# Reshaping a minibinder against a bacterial dUTPase

Target, a bacterial deoxyuridine 5'-triphosphate nucleotidohydrolase: MEQKQVKLMDIALARSGDKGNGSNVGVIARSPEIYAFLDKELTAARVADHFSEIALGGVTRYDLPNLNAFNFLLEESLGGGGTETLITDAQGKVHGLALLHMEVNIDESLLSTIKHD

Starting binder, 81 residues: NEDEIIYKQKRKIVKKIAKYKDDKEKFIAPLKKFFRIFATSKEEFIENLAFIINILEDDFGVDVDDEIMKIIIDVVKEEAQ

Backbone model:
């Protein structure tokens, strides 16, 4: 089994929106096998670490396994809410795109489970 | 255009949901109606989930907390089966 570094966009889709000063980001795995991988790898803690440099607060993950999907709530940090000129409160689409740029290491065999139609 | 008509129809149902913010069990029926009208694919369910969360909080001032999230998630799981 060879590991390959990919971006989350290579193995999932995102649909997102604002939630007050934070955002909500839906992530849909491109296969059930990739969902099982992301269930273990795409944790609330991992997502919180990914967003730590833009001063977001805590992250909560909700699971929709029958849809091979998750919904993440990205809460605004106490410090982040005081910076009107920054993009910390950017539209949820920006946060969805930022999440899709996360890099993960996945078994190359899981990439073959993605249907390309 | 048609996208604006659909947006207004979605927002109208979310407004009805928001009226029940003090009796969250009453969210269930209009949430089921929403997903039955506007969602047939996995992408549409997740897109509409994001829309409902956004509009409830940002347009209608409902604090979408863990209790409300669980209600919405449970409806999505049920309707997507």

The site spans target strand residues L13 to K19, N24 to I28, Y62 to L64 and A69 to L73, with G20 in a loop and P65 to L67 in a helix. The binder meets it with helices 3 and 4 and the loop between them.

None of these binders has been made or assayed; all structures and outcomes are computed. Each round changes the reference, the best design so far, which is replaced only by a better one.

## The face around target Y62, L64 and L67

Q: Suppose someone swaps in I73V, on binder helix 4. Would that be an upgrade for binding?

A: No, it is predicted to be more of a wash. Valine rests on target Y62 and L64 just as isoleucine does, so the extra carbon seems dispensable.

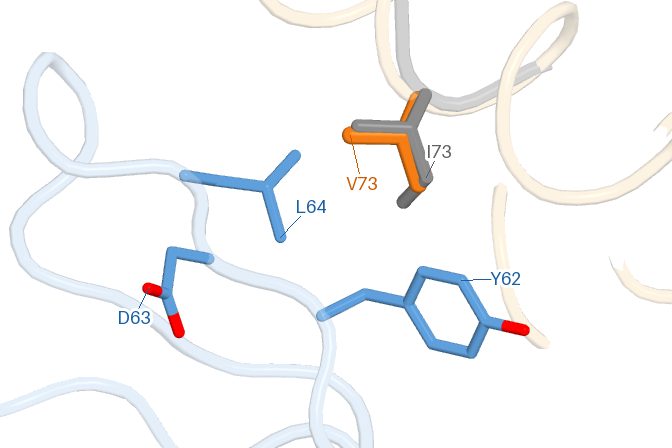
I73V near target Y62, D63 and L64, with the old side chain gray, the new one orange and target residues blue. Throughout, dashed lines are the polar contacts of just the one model drawn; a bond that most other predictions lack is treated as absent in the text.

Q: Do F45L and L49Y, on helix 3, compromise binding relative to the reference?

A: Yes, severely, in the prediction. Binder F45 only grazes target L67, while L49 sits against target L64 and N71. The changed binder cannot be placed reliably, and this pair alone cannot show which change is responsible.

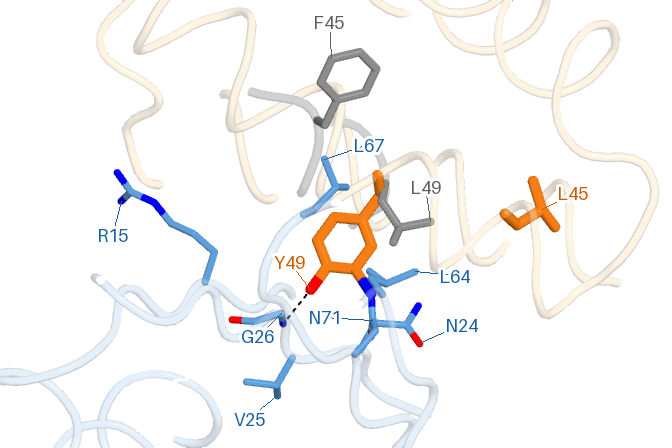
F45L and L49Y near target N24, L64, L67 and N71.

Q: Are M69I and I73Y, on helix 4, a gain-of-affinity pair?

A: No, predicted affinity falls sharply. Binder I69 keeps methionine's contacts with target Y62 and L73. Binder Y73 adds a hydrogen bond to target N71, but binder V76 loses target L64. The ring may wedge the helix away, though neither change is isolated.

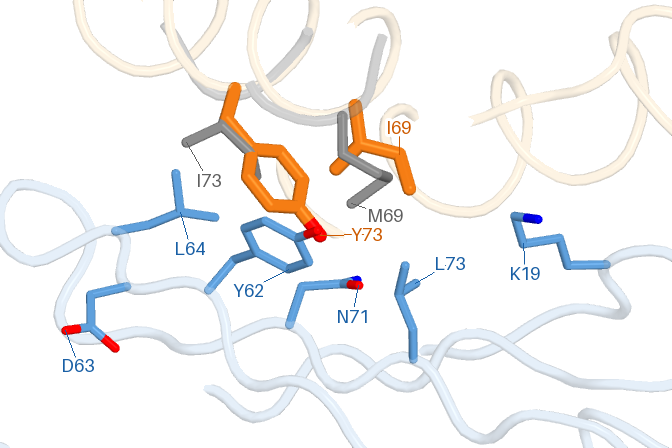
M69I and I73Y near target Y62, L64, N71 and L73.

Q: Would swapping in V76F, further along helix 4, be an upgrade?

A: No, it is a large predicted downgrade. Valine nestles against target L64, whereas phenylalanine leaves no dependable model of the complex. The ring is probably too big for this spot.

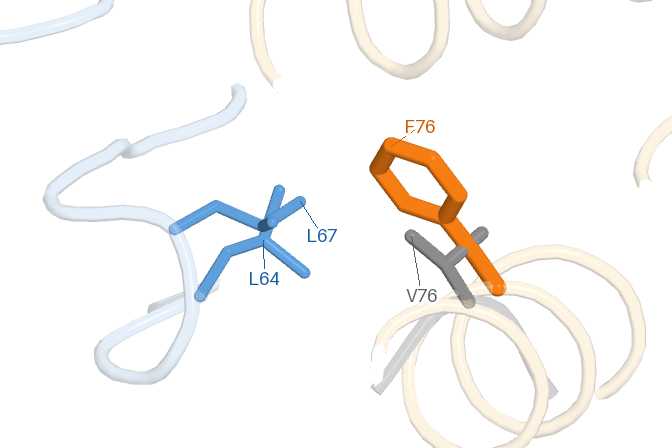
V76F near target L64 and L67.

Q: Does M69L compromise binding?

A: No, it is expected to match the reference. Leucine covers target Y62 and L73 as methionine does, suggesting that either medium-sized hydrophobic side chain serves.

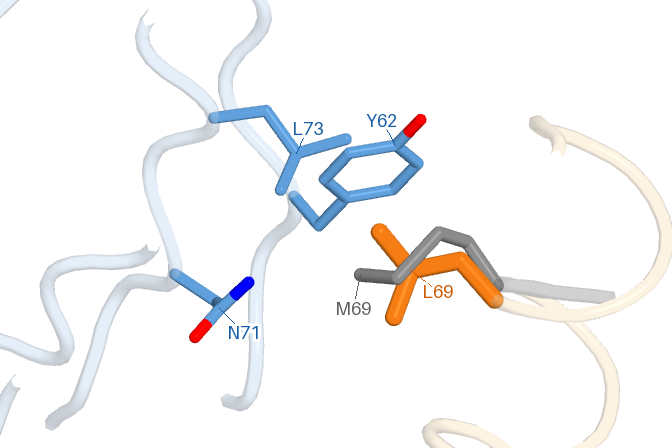
M69L near target Y62, N71 and L73.

Q: Is A80L, at the end of helix 4, a gain-of-affinity change?

A: No, it greatly reduces computed affinity. Alanine touches target L67; leucine reaches target N66 too, and binder I46 and V76 also pick up L67. These added contacts do not explain the loss.

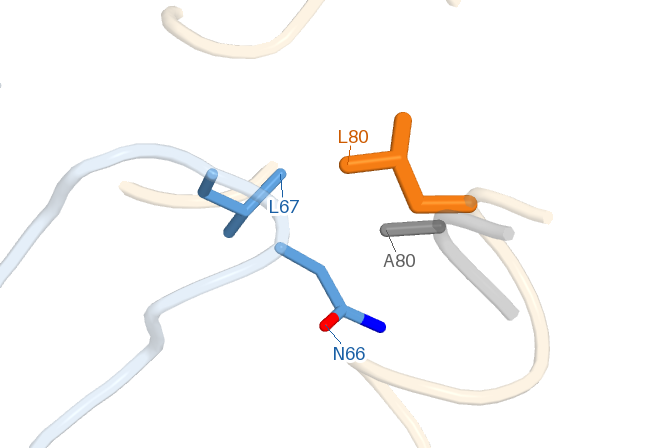
A80L near target N66 and L67.

## Helix 3 and its neighbours

Q: Suppose L49Y goes in alone. Is that an upgrade?

A: No, the prediction is a steep downgrade. Replacing the leucine against target L64 and N71 again leaves the binder without a convincing placement. Tyrosine, probably too bulky here, is enough to account for the F45L and L49Y result.

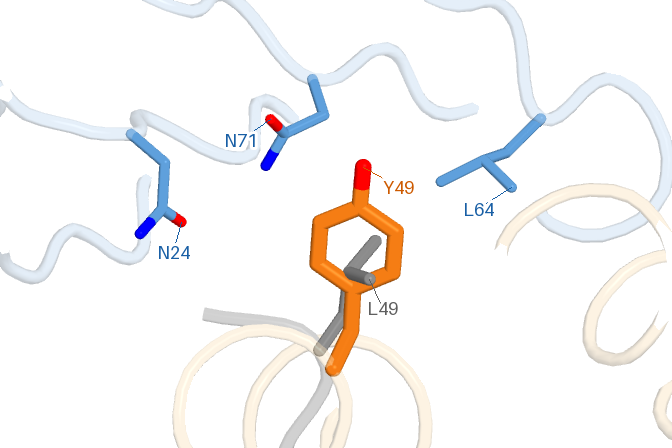
L49Y near target N24, L64 and N71.

Q: Does I53Y compromise binding?

A: Yes, modelled binding suffers badly. Isoleucine lies against target K19 and N24, while tyrosine trades K19 for target L73. Binder N54 loses its hydrogen bond to the target D18 backbone, and binder E47 ends up near that like-charged aspartate. The ring appears to push helix 3 out of position.

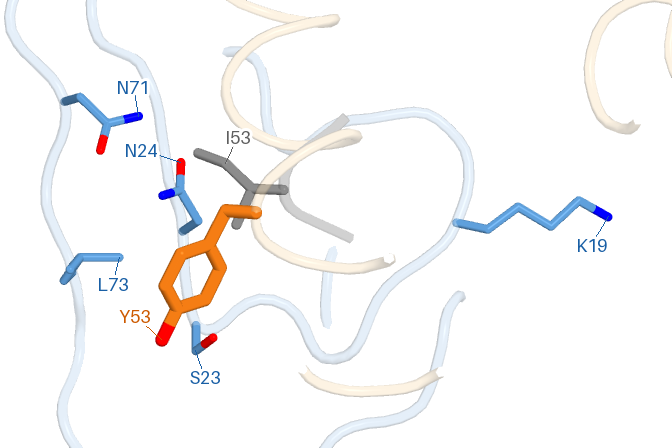
I53Y near target K19, N24 and L73.

Q: Do I53V and D58N together bring a gain of affinity?

A: Yes, predicted affinity improves, and both are carried into the new reference. Binder V53 keeps target K19 but releases N24. Binder N58 preserves the hydrogen bond to the target G20 backbone while removing a negative charge beside target D18. Relief of that repulsion is a plausible cause, but the two changes are not separated.

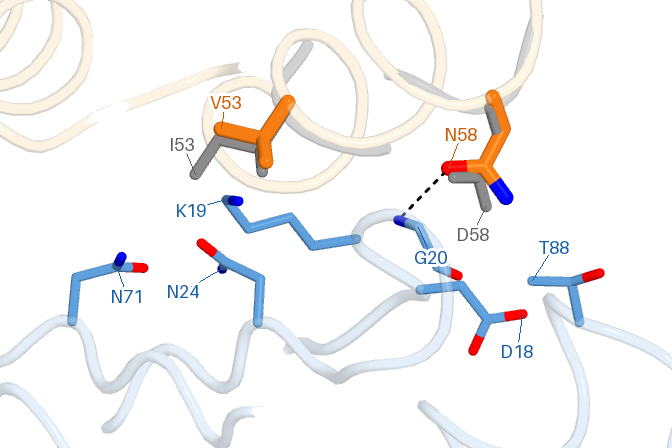
I53V and D58N near target D18, K19, G20 and N24.

Q: Would swapping in E57W and M69L be an upgrade?

A: No, it is a major computed downgrade. Binder E57 forms a salt bridge with target K19 and a hydrogen bond to the G20 backbone. Tryptophan touches both residues but makes neither bond, and binder N58 loses G20 as well. Binder L69 keeps target Y62 and L73 and was neutral alone earlier, so suspicion falls on tryptophan.

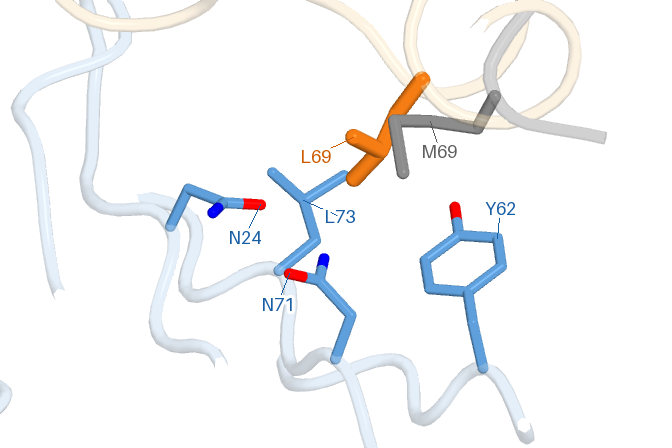
M69L near target Y62, N71 and L73.

Q: Do K42R and E57Q compromise binding?

A: Yes, they are predicted to weaken it. Binder R42 keeps target L67, adding a hydrogen bond to its backbone and contact with target I28. Binder Q57 gives up the K19 salt bridge and bonds to target S23, while binder N54 and N58 lose their bonds to the target backbone. Those losses may outweigh arginine's additions.

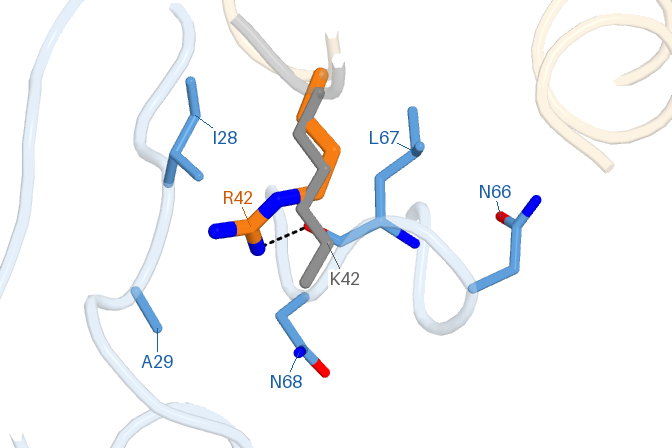
K42R near target I28, L67 and N68.

## Target L64 to L67 and the K19 side

Q: Is K77Q, on helix 4, a gain-of-affinity change?

A: Yes, modelled affinity rises, and Q77 joins V53 and N58 in the reference. Lysine touches target L64 and hydrogen-bonds to N66 through its own backbone. Glutamine keeps both, rests on target P65 and N66, and adds a side-chain bond to the N66 backbone. That closer fit probably helps seat the end of helix 4.

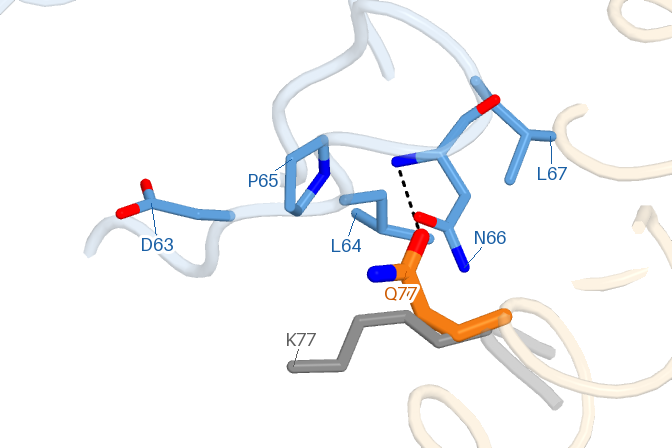
K77Q near target L64, P65 and N66.

Q: Suppose L49Y is swapped into this new reference. Would that be an upgrade?

A: No, it remains a large predicted downgrade. Leucine now only brushes target N24, L64 and N71. Tyrosine presses on L64 and hydrogen-bonds to N71, but binder I46, A50 and M69 lose target A69, S16 and L73, respectively. It seems to gain its contacts at its neighbours' expense.

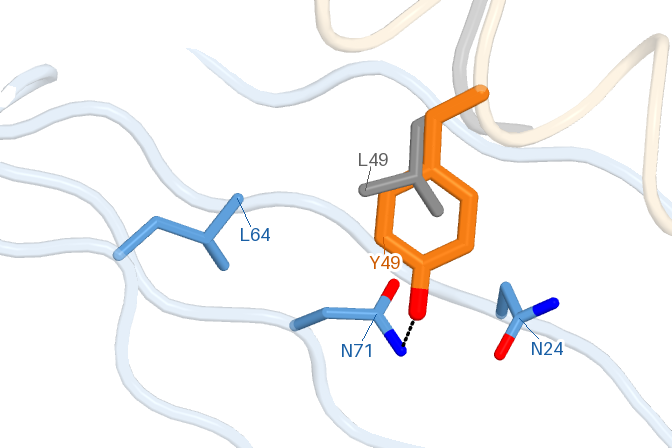
L49Y near target N24, L64 and N71.

Q: Do E57D and A80N compromise binding?

A: No, they match the reference in the prediction. Binder D57 keeps the salt bridge to target K19 but not the G20 bond, and binder N80 still touches target L67. Binder V64 lets go of K19 as binder D63 pairs with it, perhaps compensating.

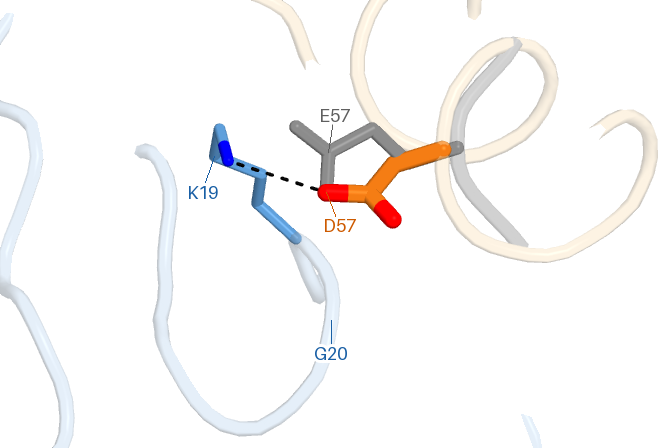
E57D near target K19 and G20.

Q: Is K42M, on helix 3, a gain-of-affinity change?

A: No, computed affinity is essentially unchanged. Methionine leans on target L67 as lysine does, suggesting that this contact uses the carbon chain and needs no charge.

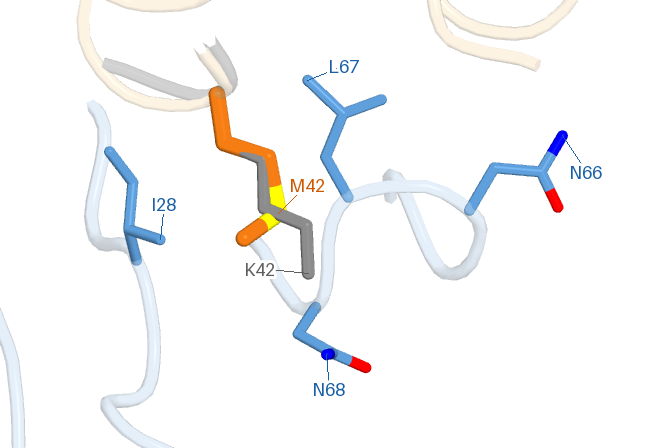
K42M near target I28 and L67.

Q: Would swapping in V64D and Q77D be an upgrade?

A: No, it is expected to be a heavy downgrade. In the binder's loop, V64 touches target K19 and bonds to it through the backbone; aspartate holds no lasting contact. Binder D77 still hydrogen-bonds to target N66 but no longer rests on L64, P65 or N66. Either loss could matter.

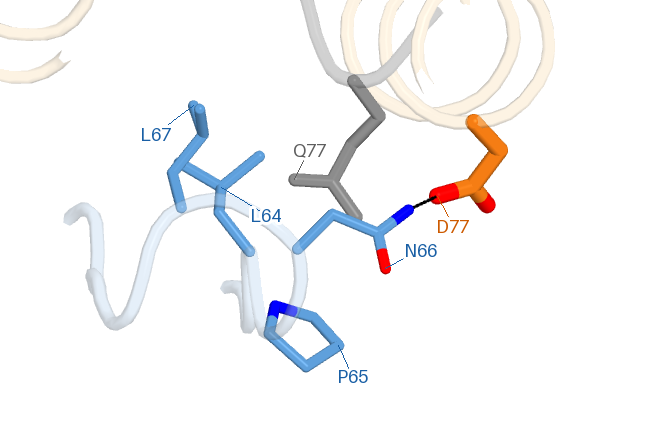
Q77D near target L64, P65 and N66.

Q: Do A50I and Q77E compromise binding?

A: No, predicted binding holds level. On helix 3, I50 keeps alanine's contact with target S16 and adds R15. Binder E77 reproduces glutamine's contacts with target L64 to N66, hinting that side-chain length matters more there than neutrality.

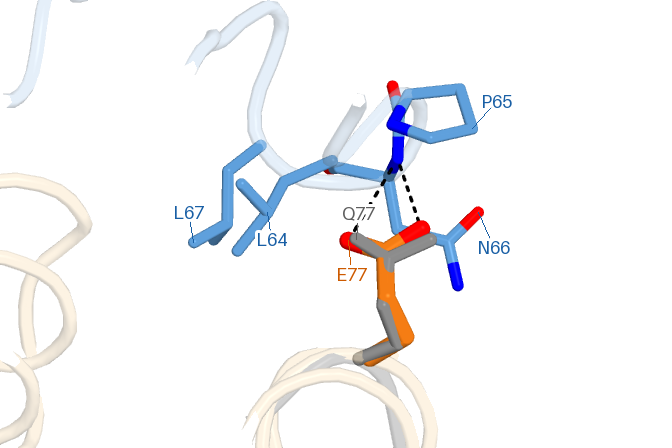
Q77E near target L64, P65 and N66.

## Helix 3 between target K19 and L73

Q: Is E57Q alone a gain-of-affinity change?

A: No, it reduces predicted affinity. Glutamine loses target K19 and G20 and merely skims target L73. Binder E47, V53 and N54 also lose interactions with target R15, K19 and D18, respectively. Since glutamine has nearly glutamate's shape, the negative charge probably anchors this stretch.

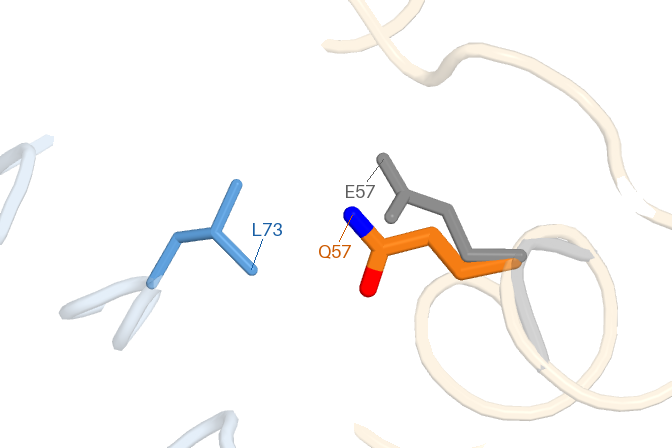
E57Q near target L73, with the old binder laid onto the new pose.

Q: Suppose someone swaps in L49V and V53M. Would that be an upgrade?

A: No, it is a modelled downgrade. Binder V49 retains only a glancing contact with target N71, while binder M53 extends from target K19 to N24 and L73. The salt bridge from binder E47 to target R15 disappears. Methionine may crowd the site, but valine's share is unknown.

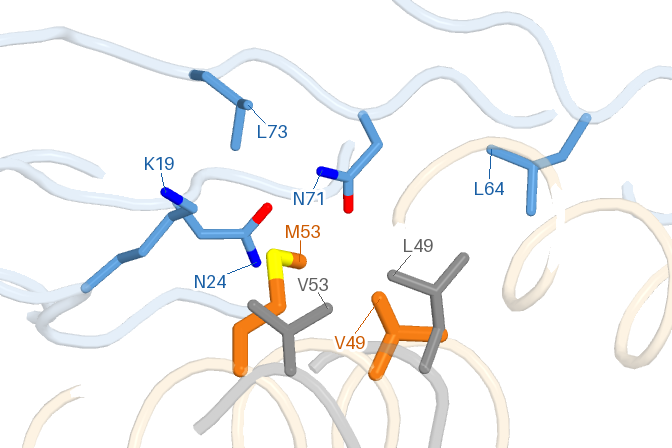
L49V and V53M near target K19, N24, N71 and L73.

## The whole interface

The best design carries I53V, D58N and K77Q, and is predicted to bind far better than the start, with a confidently modelled interface.

Final binder: NEDEIIYKQKRKIVKKIAKYKDDKEKFIAPLKKFFRIFATSKEEFIENLAFIVNILENDFGVDVDDEIMKIIIDVVQEEAQ

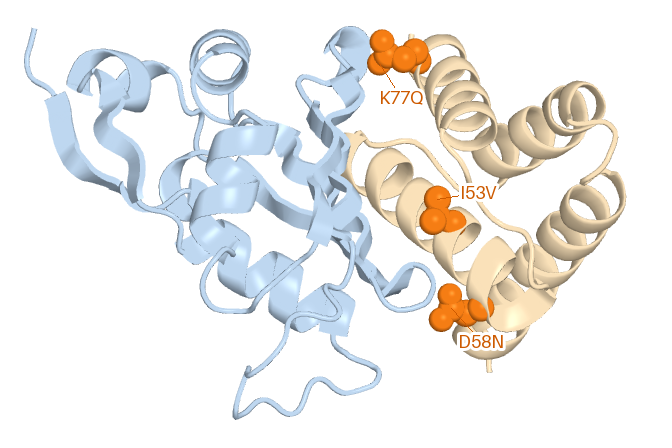
The final complex, target pale blue and binder pale orange, with side chains that differ from the start as orange spheres.

Around target K19, the predictions favor an acidic residue at binder 57, a compact hydrophobic one at 53, and neutral asparagine at 58, beside target D18. They retain binder V64 against K19, along with three positions never varied: N54 bonding to the target D18 backbone, E47 pairing with target R15, and I46 covering target G26, I28 and A69.

Across target Y62 to L67, they favor modest hydrophobic side chains: methionine or leucine at binder 69, isoleucine or valine at 73, and valine at 76. Glutamine at binder 77 reaches the target N66 backbone, and glutamate appears able to substitute. Binder 42 accepts lysine or methionine.

They argue against losing the charge at binder 57, leucine at 80, and aspartates at 64 and 77 together. Every design with a new aromatic ring, at binder 49, 53, 57, 73 or 76, is predicted to bind far worse, even when the ring adds a hydrogen bond.